Researcher: The target is a DUF1508 domain-containing protein from Actinomadura, possibly just one domain of it: MRFQRYRTSDGQISWRFLTANHRLVALSPQGFPDEEHAAAAIRVVQLNAASASMDFSSDRGGMWTWAMRLEQVVVAISAHPYGRRREADSAAGRFRLQAAEARLDPWVAGRGEQRPRRRPVVLDC

The starting minibinder is: QSYRRYRLSAKQYAKFLKLLARVLFREAERAKREGRDAGEAEEVARELLRALRDYRRYSDRLRRA

Folding the sequences together gives this model.
């Protein structure tokens, strides 16, 4: 389990949370100006995951997502929807435990969307 | 299908950075009480406060440009 920073097509830095098999589990809720901002945001998640709140949302298609929140701010989101609320709940619980123990990969300049894109749709505010 | 990311305004992002720094300072205090090293949490919190200052200057320049 690891956090990995990468550059998105808009030039911002984002982070993703990957399993050992490179499966995408979680994403940053927004982009960051540089890799140092992203690293600090990851440390906040690592250090506070055990006490963070989890919010669950559904869409009109009955798909569920989770978001991890500290106080008033979302700090991580699910990378995938789930067909049932129970599945999203279980996935959020696993992420909470895994995030606390996961490492941050070294920053690699030029790392981008080298694999097929799995980024969620960015919601307009 | 309903992956949710959101974009923050400059003001919201500044609040986000302040919250992160506050959270890290609280973690540093917890680490000290538990006899763990607090230096990393404090250093990252200070980095966030520097980044907040720099982001505000950058954001101001973009508005004037």
């Amino acid at each position: 389990m690891r956090f990995q920073r990468y550059r998105t097509s808009d030039g911002q830095i984002s982070w993703r949370f990957l399993t050992a098999n490179h499966r995408l589990v979680a994403l940053s809720p927004q982009g960051f100006p540089d890799e140092e901002h992203a690293a600090a945001a990851i440390r906040v998640v690592q250090l506070n995951a055990a006490s963070a709140s989890m919010d669950f949302s559904s869409d009109r298609g009955g798909m569920w997502t989770w978001a991890m929140r500290l106080e008033q701010v979302v700090v991580a989101i699910s990378a995938h929807p789930y067909g049932r609320r129970r599945e999203a709940d279980s996935a959020a619980g696993r992420f909470r435990l895994q995030a606390a123990e996961a490492r941050l990969d070294p920053w690699v300049a030029g790392r981008g969307e080298q694999r097929p894109r799995r980024r969620p749709v960015v919601l307009d505010c | 299908q309903s992956y949710r990311r959101y974009r923050l305004s400059a003001k919201q992002y500044a609040k986000f950075l302040k919250l992160l720094a506050r959270v890290l300072f609280r973690e540093a205090e917890r680490a000290k009480r538990e006899g763990r090293d607090a230096g990393e949490a404090e250093e990252v919190a200070r980095e966030l406060l520097r980044a907040l200052r720099d982001y505000r200057r950058y954001s101001d320049r973009l508005r004037r440009a």

How does it sit?

Modeller: The prediction cannot place it on the target with confidence. All structures and outcomes here are computed, so they are plausible but untested.

Researcher: Does V23I make the binder less sticky?

Modeller: No, it is predicted to be stickier, and becomes the template, our best design so far. A pose emerges with I23, in the binder's first helix, against target L70 and E71. The extra carbon may help a loosely held binder settle.

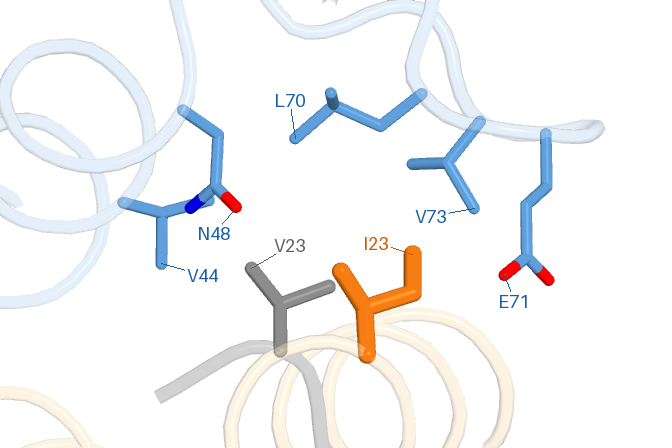
V23I near target L70 and E71, with the old side chain gray, the new one orange and target residues blue. The close-ups each come from a single predicted structure, whose polar contacts are dashed; some don't hold up in repeat predictions, and the text doesn't count them.

Researcher: True or false: L48M boosts affinity.

Modeller: False; predicted affinity falls, so the template stays. L48, in the second helix, rests on target A40, whereas the mutant has no reliable pose. Flexible methionine may brace that spot less well.

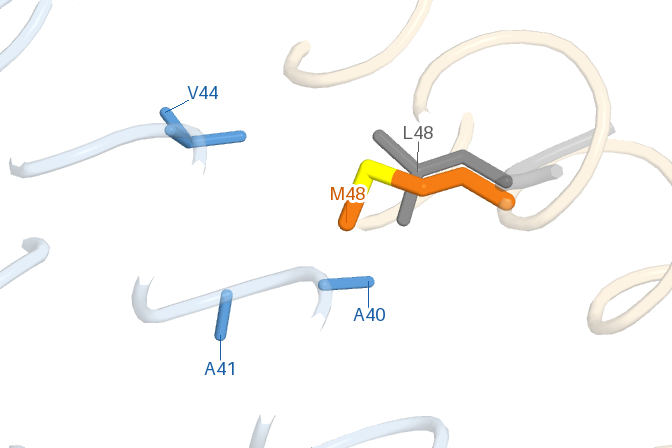
L48M with target A40, A41 and V44.

Researcher: Does S2D/Y3F/L24F make it stick better?

Modeller: No, modelled binding is far worse. In the template, the binder's S2 grazes target I77, its Y3 has no steady partner, and its L24 meets target V44. The mutant loses its defined pose. Phenylalanine might crowd V44, but no mutation can be singled out.

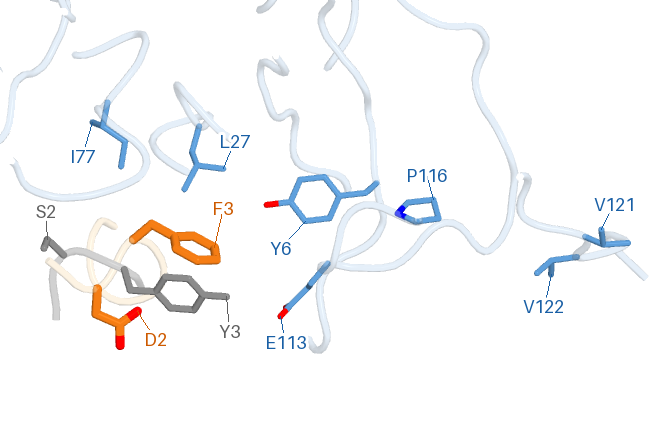
Y3F and S2D, with target residues including I77, E113 and V121.

Researcher: What is expected of R5K/R26H/E27V?

Modeller: Probably much weaker binding, again without a dependable pose. In the template, R5 on the binder's strand hydrogen-bonds to the backbone of target S28 and lies against P29. Binder R26 forms a salt bridge with target E71, and binder E27 brushes target N48. Shorter side chains may miss these partners, though the three effects are inseparable.

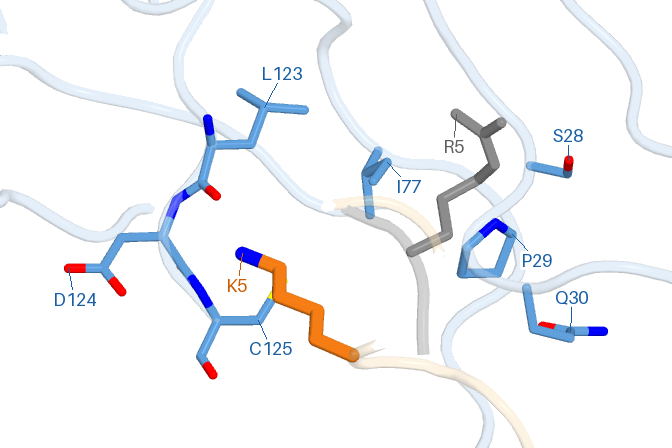
R5K laid onto the earlier pose, near target S28, P29 and Q30.

Researcher: Is the A51L mutant less sticky?

Modeller: No, it is predicted to be far stickier, and becomes the template. In the second helix, alanine reaches only target H37, while leucine also covers E36, probably burying more surface. Binder R50 now pairs with E36, and binder V44 meets target L47. The gain comes despite binder L48 leaving target A40 and binder E47 sitting near the like-charged E36.

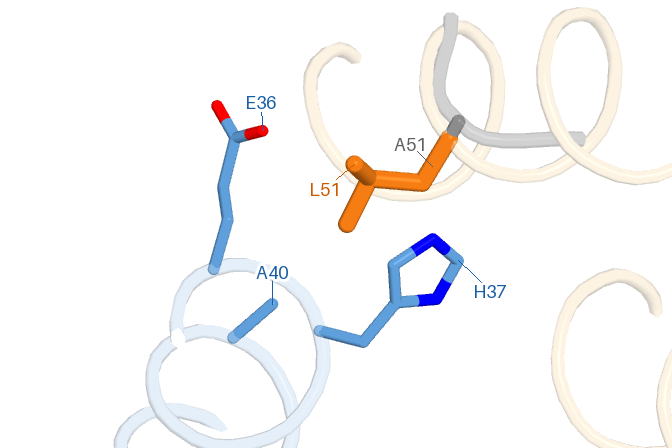
A51L with target E36, H37 and A40.

Researcher: True or false: R4Y/A41F/E47L raises affinity.

Modeller: True, predicted affinity rises, and all three carry forward. Binder R4 only skims target P29 and I77, whereas Y4 lies against V121 and L123. Binder F41 packs on target L47, which alanine hardly reaches. The binder's new L47 trades likely repulsion from target E36 for contact with A40. Each looks helpful, but they share the credit.

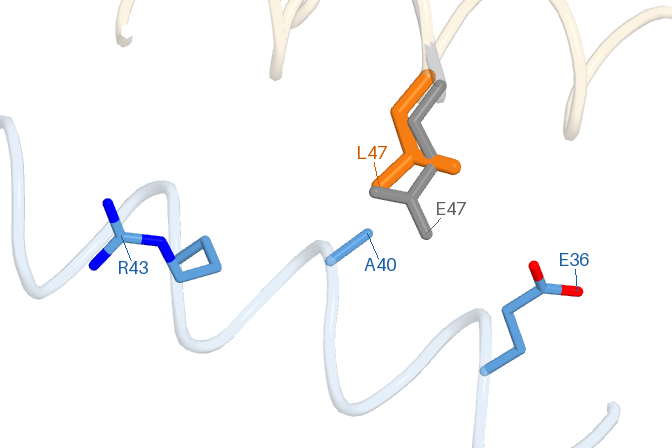
E47L with target E36, A40 and R43.

Researcher: Does S2P/Y3H/F16Y improve binding?

Modeller: No, predicted binding stays roughly level, so the template stands. Proline loses binder S2's hydrogen bond to target T65, and position 3 moves from target T65, H80 and P81 to I77. In the first helix, Y16 keeps phenylalanine's partners, target Q30, F32 and V73.

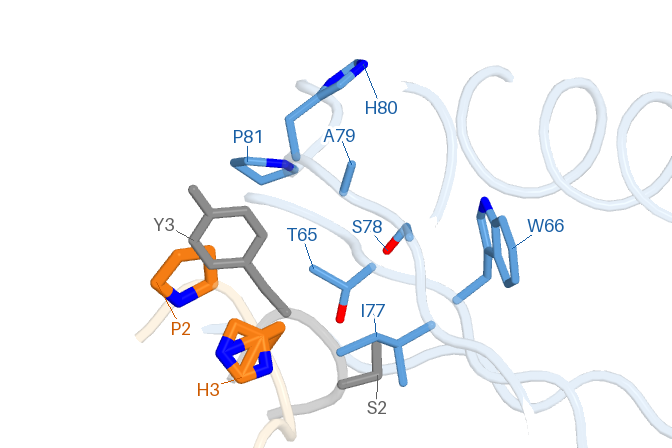
Y3H and S2P, with target residues including T65, I77, H80 and P81.

Researcher: What should we expect from V44L in the binder?

Modeller: Probably unchanged binding. This second-helix valine touches target R43 and L47; leucine touches A40, R43 and V44. Losses elsewhere, including binder R50's salt bridge and binder L47's packing, may offset the wider reach.

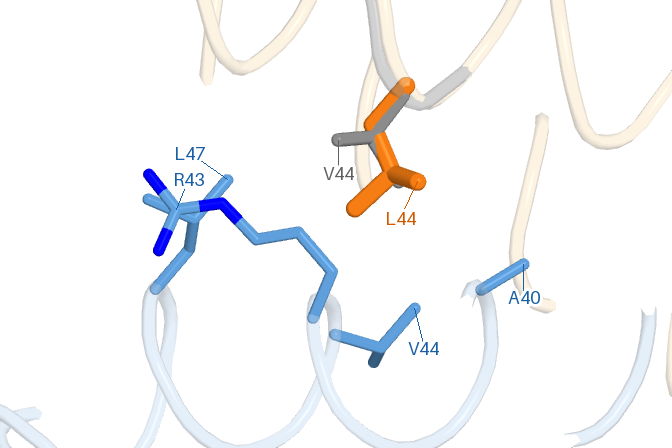
Binder V44L with target A40, R43, V44 and L47.

Researcher: Does L51A make it less sticky?

Modeller: Yes, less sticky in the prediction, so leucine stays. Alanine keeps target H37 but loses E36, and the binder's distant Y3 and R5 shed contacts too. Leucine is thus favored in two backgrounds, perhaps because it steadies the whole pose.

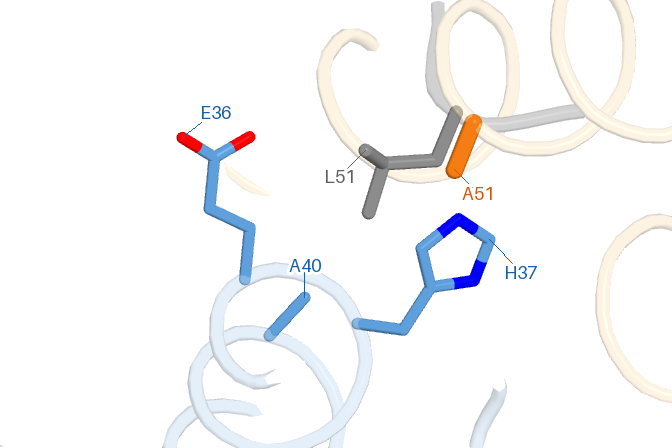
L51A with target E36, H37 and A40.

Researcher: True or false: Y3I/Y13K/L17M increases affinity.

Modeller: False; computed affinity drops sharply, and the template is kept. Binder Y13, in the first helix, lies against target F32, P33 and H37 and hydrogen-bonds to H37; lysine merely grazes Q30. Binder I3 moves to target P116, and M17 loses leucine's faint touch on H37. The pose shifts and binder R50's salt bridge breaks. Losing the ring at 13 is a plausible cause, but it is not isolated.

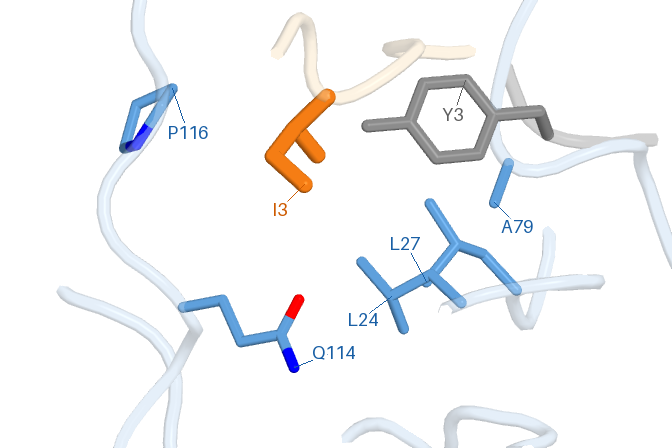
Y3I near target A79, Q114 and P116, with the old binder laid onto the new pose.

Researcher: Does L19N help it stick?

Modeller: No, modelled binding hardly moves. This first-helix leucine rests on target Q72 and V73, which asparagine only brushes, so that packing seems to contribute little.

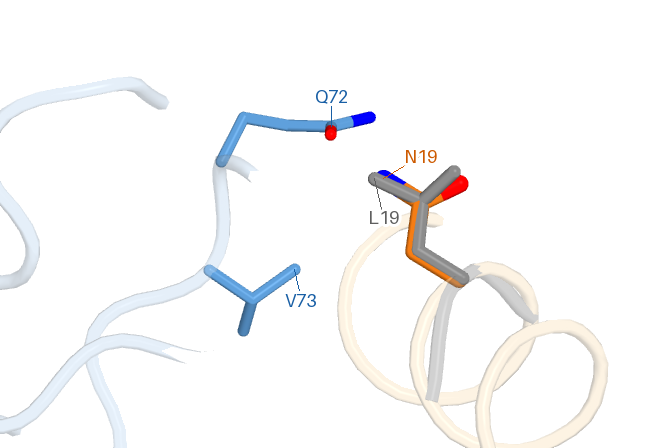
L19N with target Q72 and V73.

Researcher: What is the likely outcome of K18R?

Modeller: Probably the same binding. Neither residue makes steady target contact from this first-helix position, and the charge is conserved. Binder Y3 slips off target P81 without evident cost.

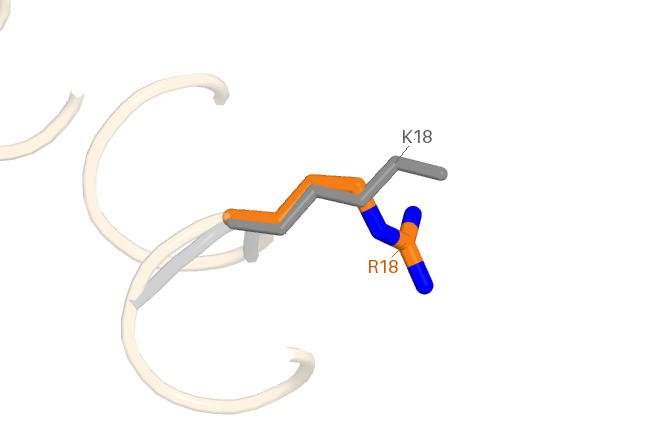
K18R, with no target residue close enough to draw.

Researcher: Is Q1S/Y6G/E27N less sticky?

Modeller: No, it is predicted to be about as sticky. Glycine gives up binder Y6's packing on target L123 and C125, and its backbone hydrogen bond switches from target P29 to G31. Binder N27 gains a hydrogen bond to target N48, while position 1 stays marginal. With binder Y3 finding new partners and R5 losing hydrogen bonds, the changes may cancel.

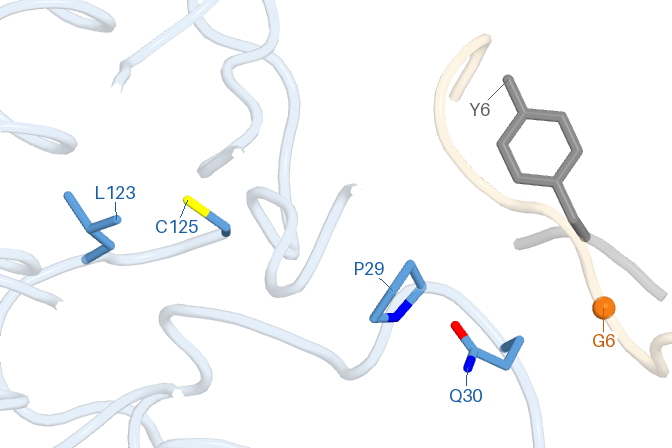
Binder Y6G with target P29, Q30, L123 and C125.

Researcher: True or false: S2N/I23V/L24Q boosts affinity.

Modeller: False; predicted affinity holds level. Binder N2 loses the hydrogen bond to target T65, while Q24 keeps leucine's contact with target V44 and adds a hydrogen bond to N48. Binder V23 reaches target L70 and E71 as isoleucine does, so the extra carbon may matter less in an established interface.

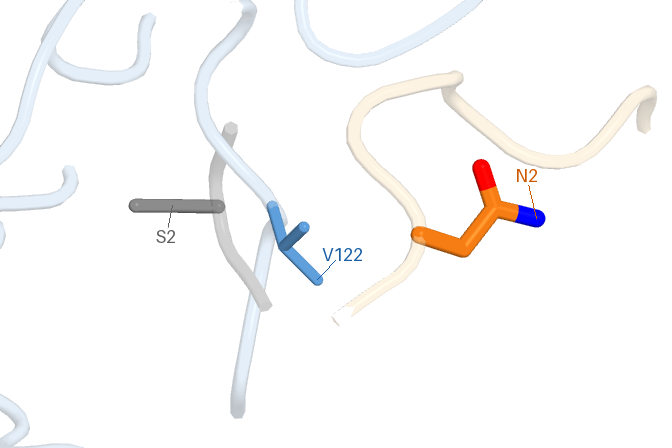
S2N with target V122, the old binder laid onto the new pose.

Researcher: Does S2P/Y3W/R5N make it bind better?

Modeller: No, computed binding is about the same. Binder positions 2 and 3 let go of the target. Binder R5 has a salt bridge to target E113, hydrogen bonds to Y6 and S14, and backbone pairing with V121 and L123; asparagine just skims P29 and Q30. Binder Y6 gains a backbone bond to target G31, but the contacts don't explain why so much loss is tolerated.

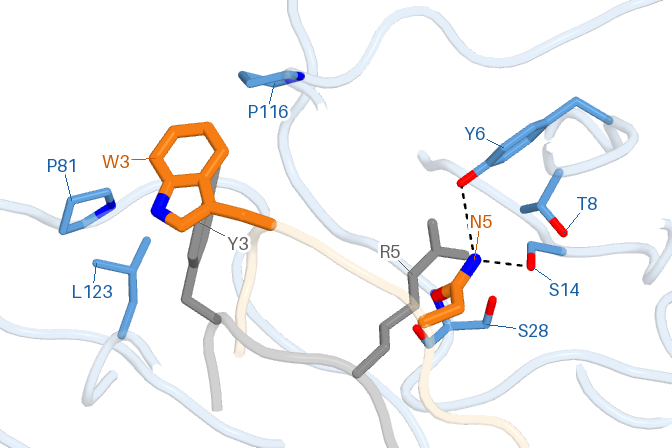
R5N and Y3W, with target residues including Y6, S14, P81 and L123.

Researcher: What is expected from E40D?

Modeller: Probably no change in binding. Though shorter, aspartate at this second-helix position keeps both the salt bridge with target R43 and the contact with target L47.

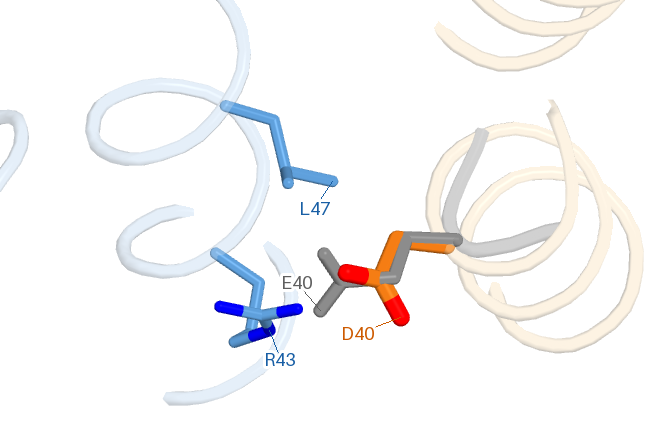
E40D with target R43 and L47.

Researcher: Does A65Q reduce stickiness?

Modeller: No, predicted stickiness is similar. The binder's last residue has no steady target contact either way. Binder Y3 loses target T65 and P81, again with little effect.

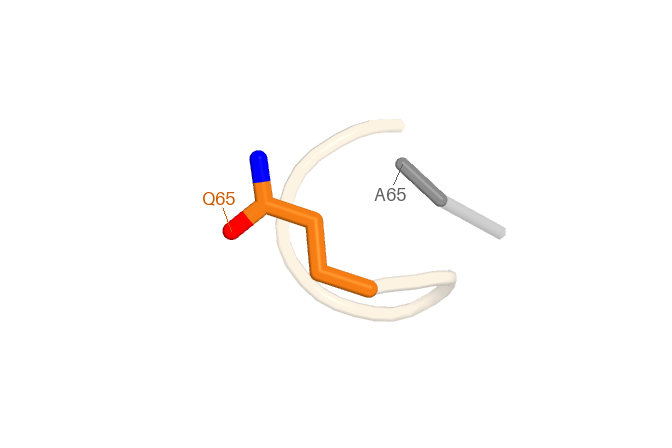
A65Q, with no target residue near enough to draw.

Researcher: Which design is best overall?

Modeller: R4Y/V23I/A41F/E47L/A51L, which has a confident modelled interface and is predicted to bind far better than the start: QSYYRYRLSAKQYAKFLKLLARILFREAERAKREGRDAGEFEEVARLLLRLLRDYRRYSDRLRRA

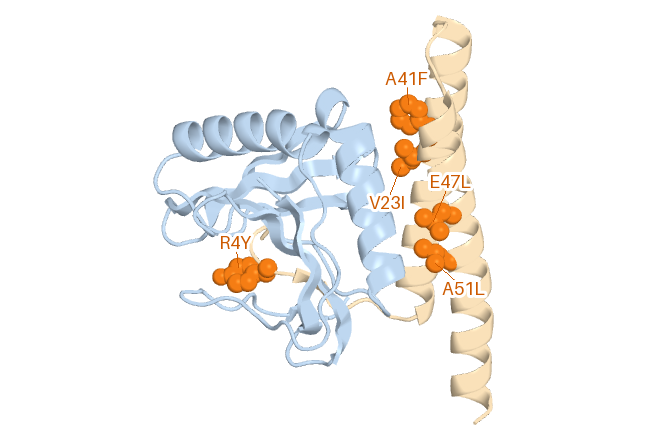
The final complex, with the target pale blue, the binder pale orange and side chains that differ from the start as orange spheres.

Researcher: What does this target want from a binder?

Modeller: The predictions favor hydrophobic coverage of the target helix from E36 to L47. Leucine at binder position 51 has the clearest support. F41 and L47 are favored as a group with Y4, which covers target V121 and L123. The binder's first helix supplies aromatic rings at 13 and 16 around target F32, and a branched hydrophobic residue at 23 against L70.

Binder R26, E40 and R50 complement target E71, R43 and E36, and aspartate also serves at 40. The binder's strand, residues 5 to 7, pairs through its backbone with target P29 and the V121 to C125 stretch, although mutants replacing R5 or Y6 can hold level. Binder positions 1 to 3, 18, 19 and 65 appear tolerant.

The predictions argue against alanine at 51 and, less directly, against an acid at 47 beside target E36 or a lysine in place of Y13. While the pose is fragile, they also disfavor methionine at 48 and the combinations S2D/Y3F/L24F and R5K/R26H/E27V.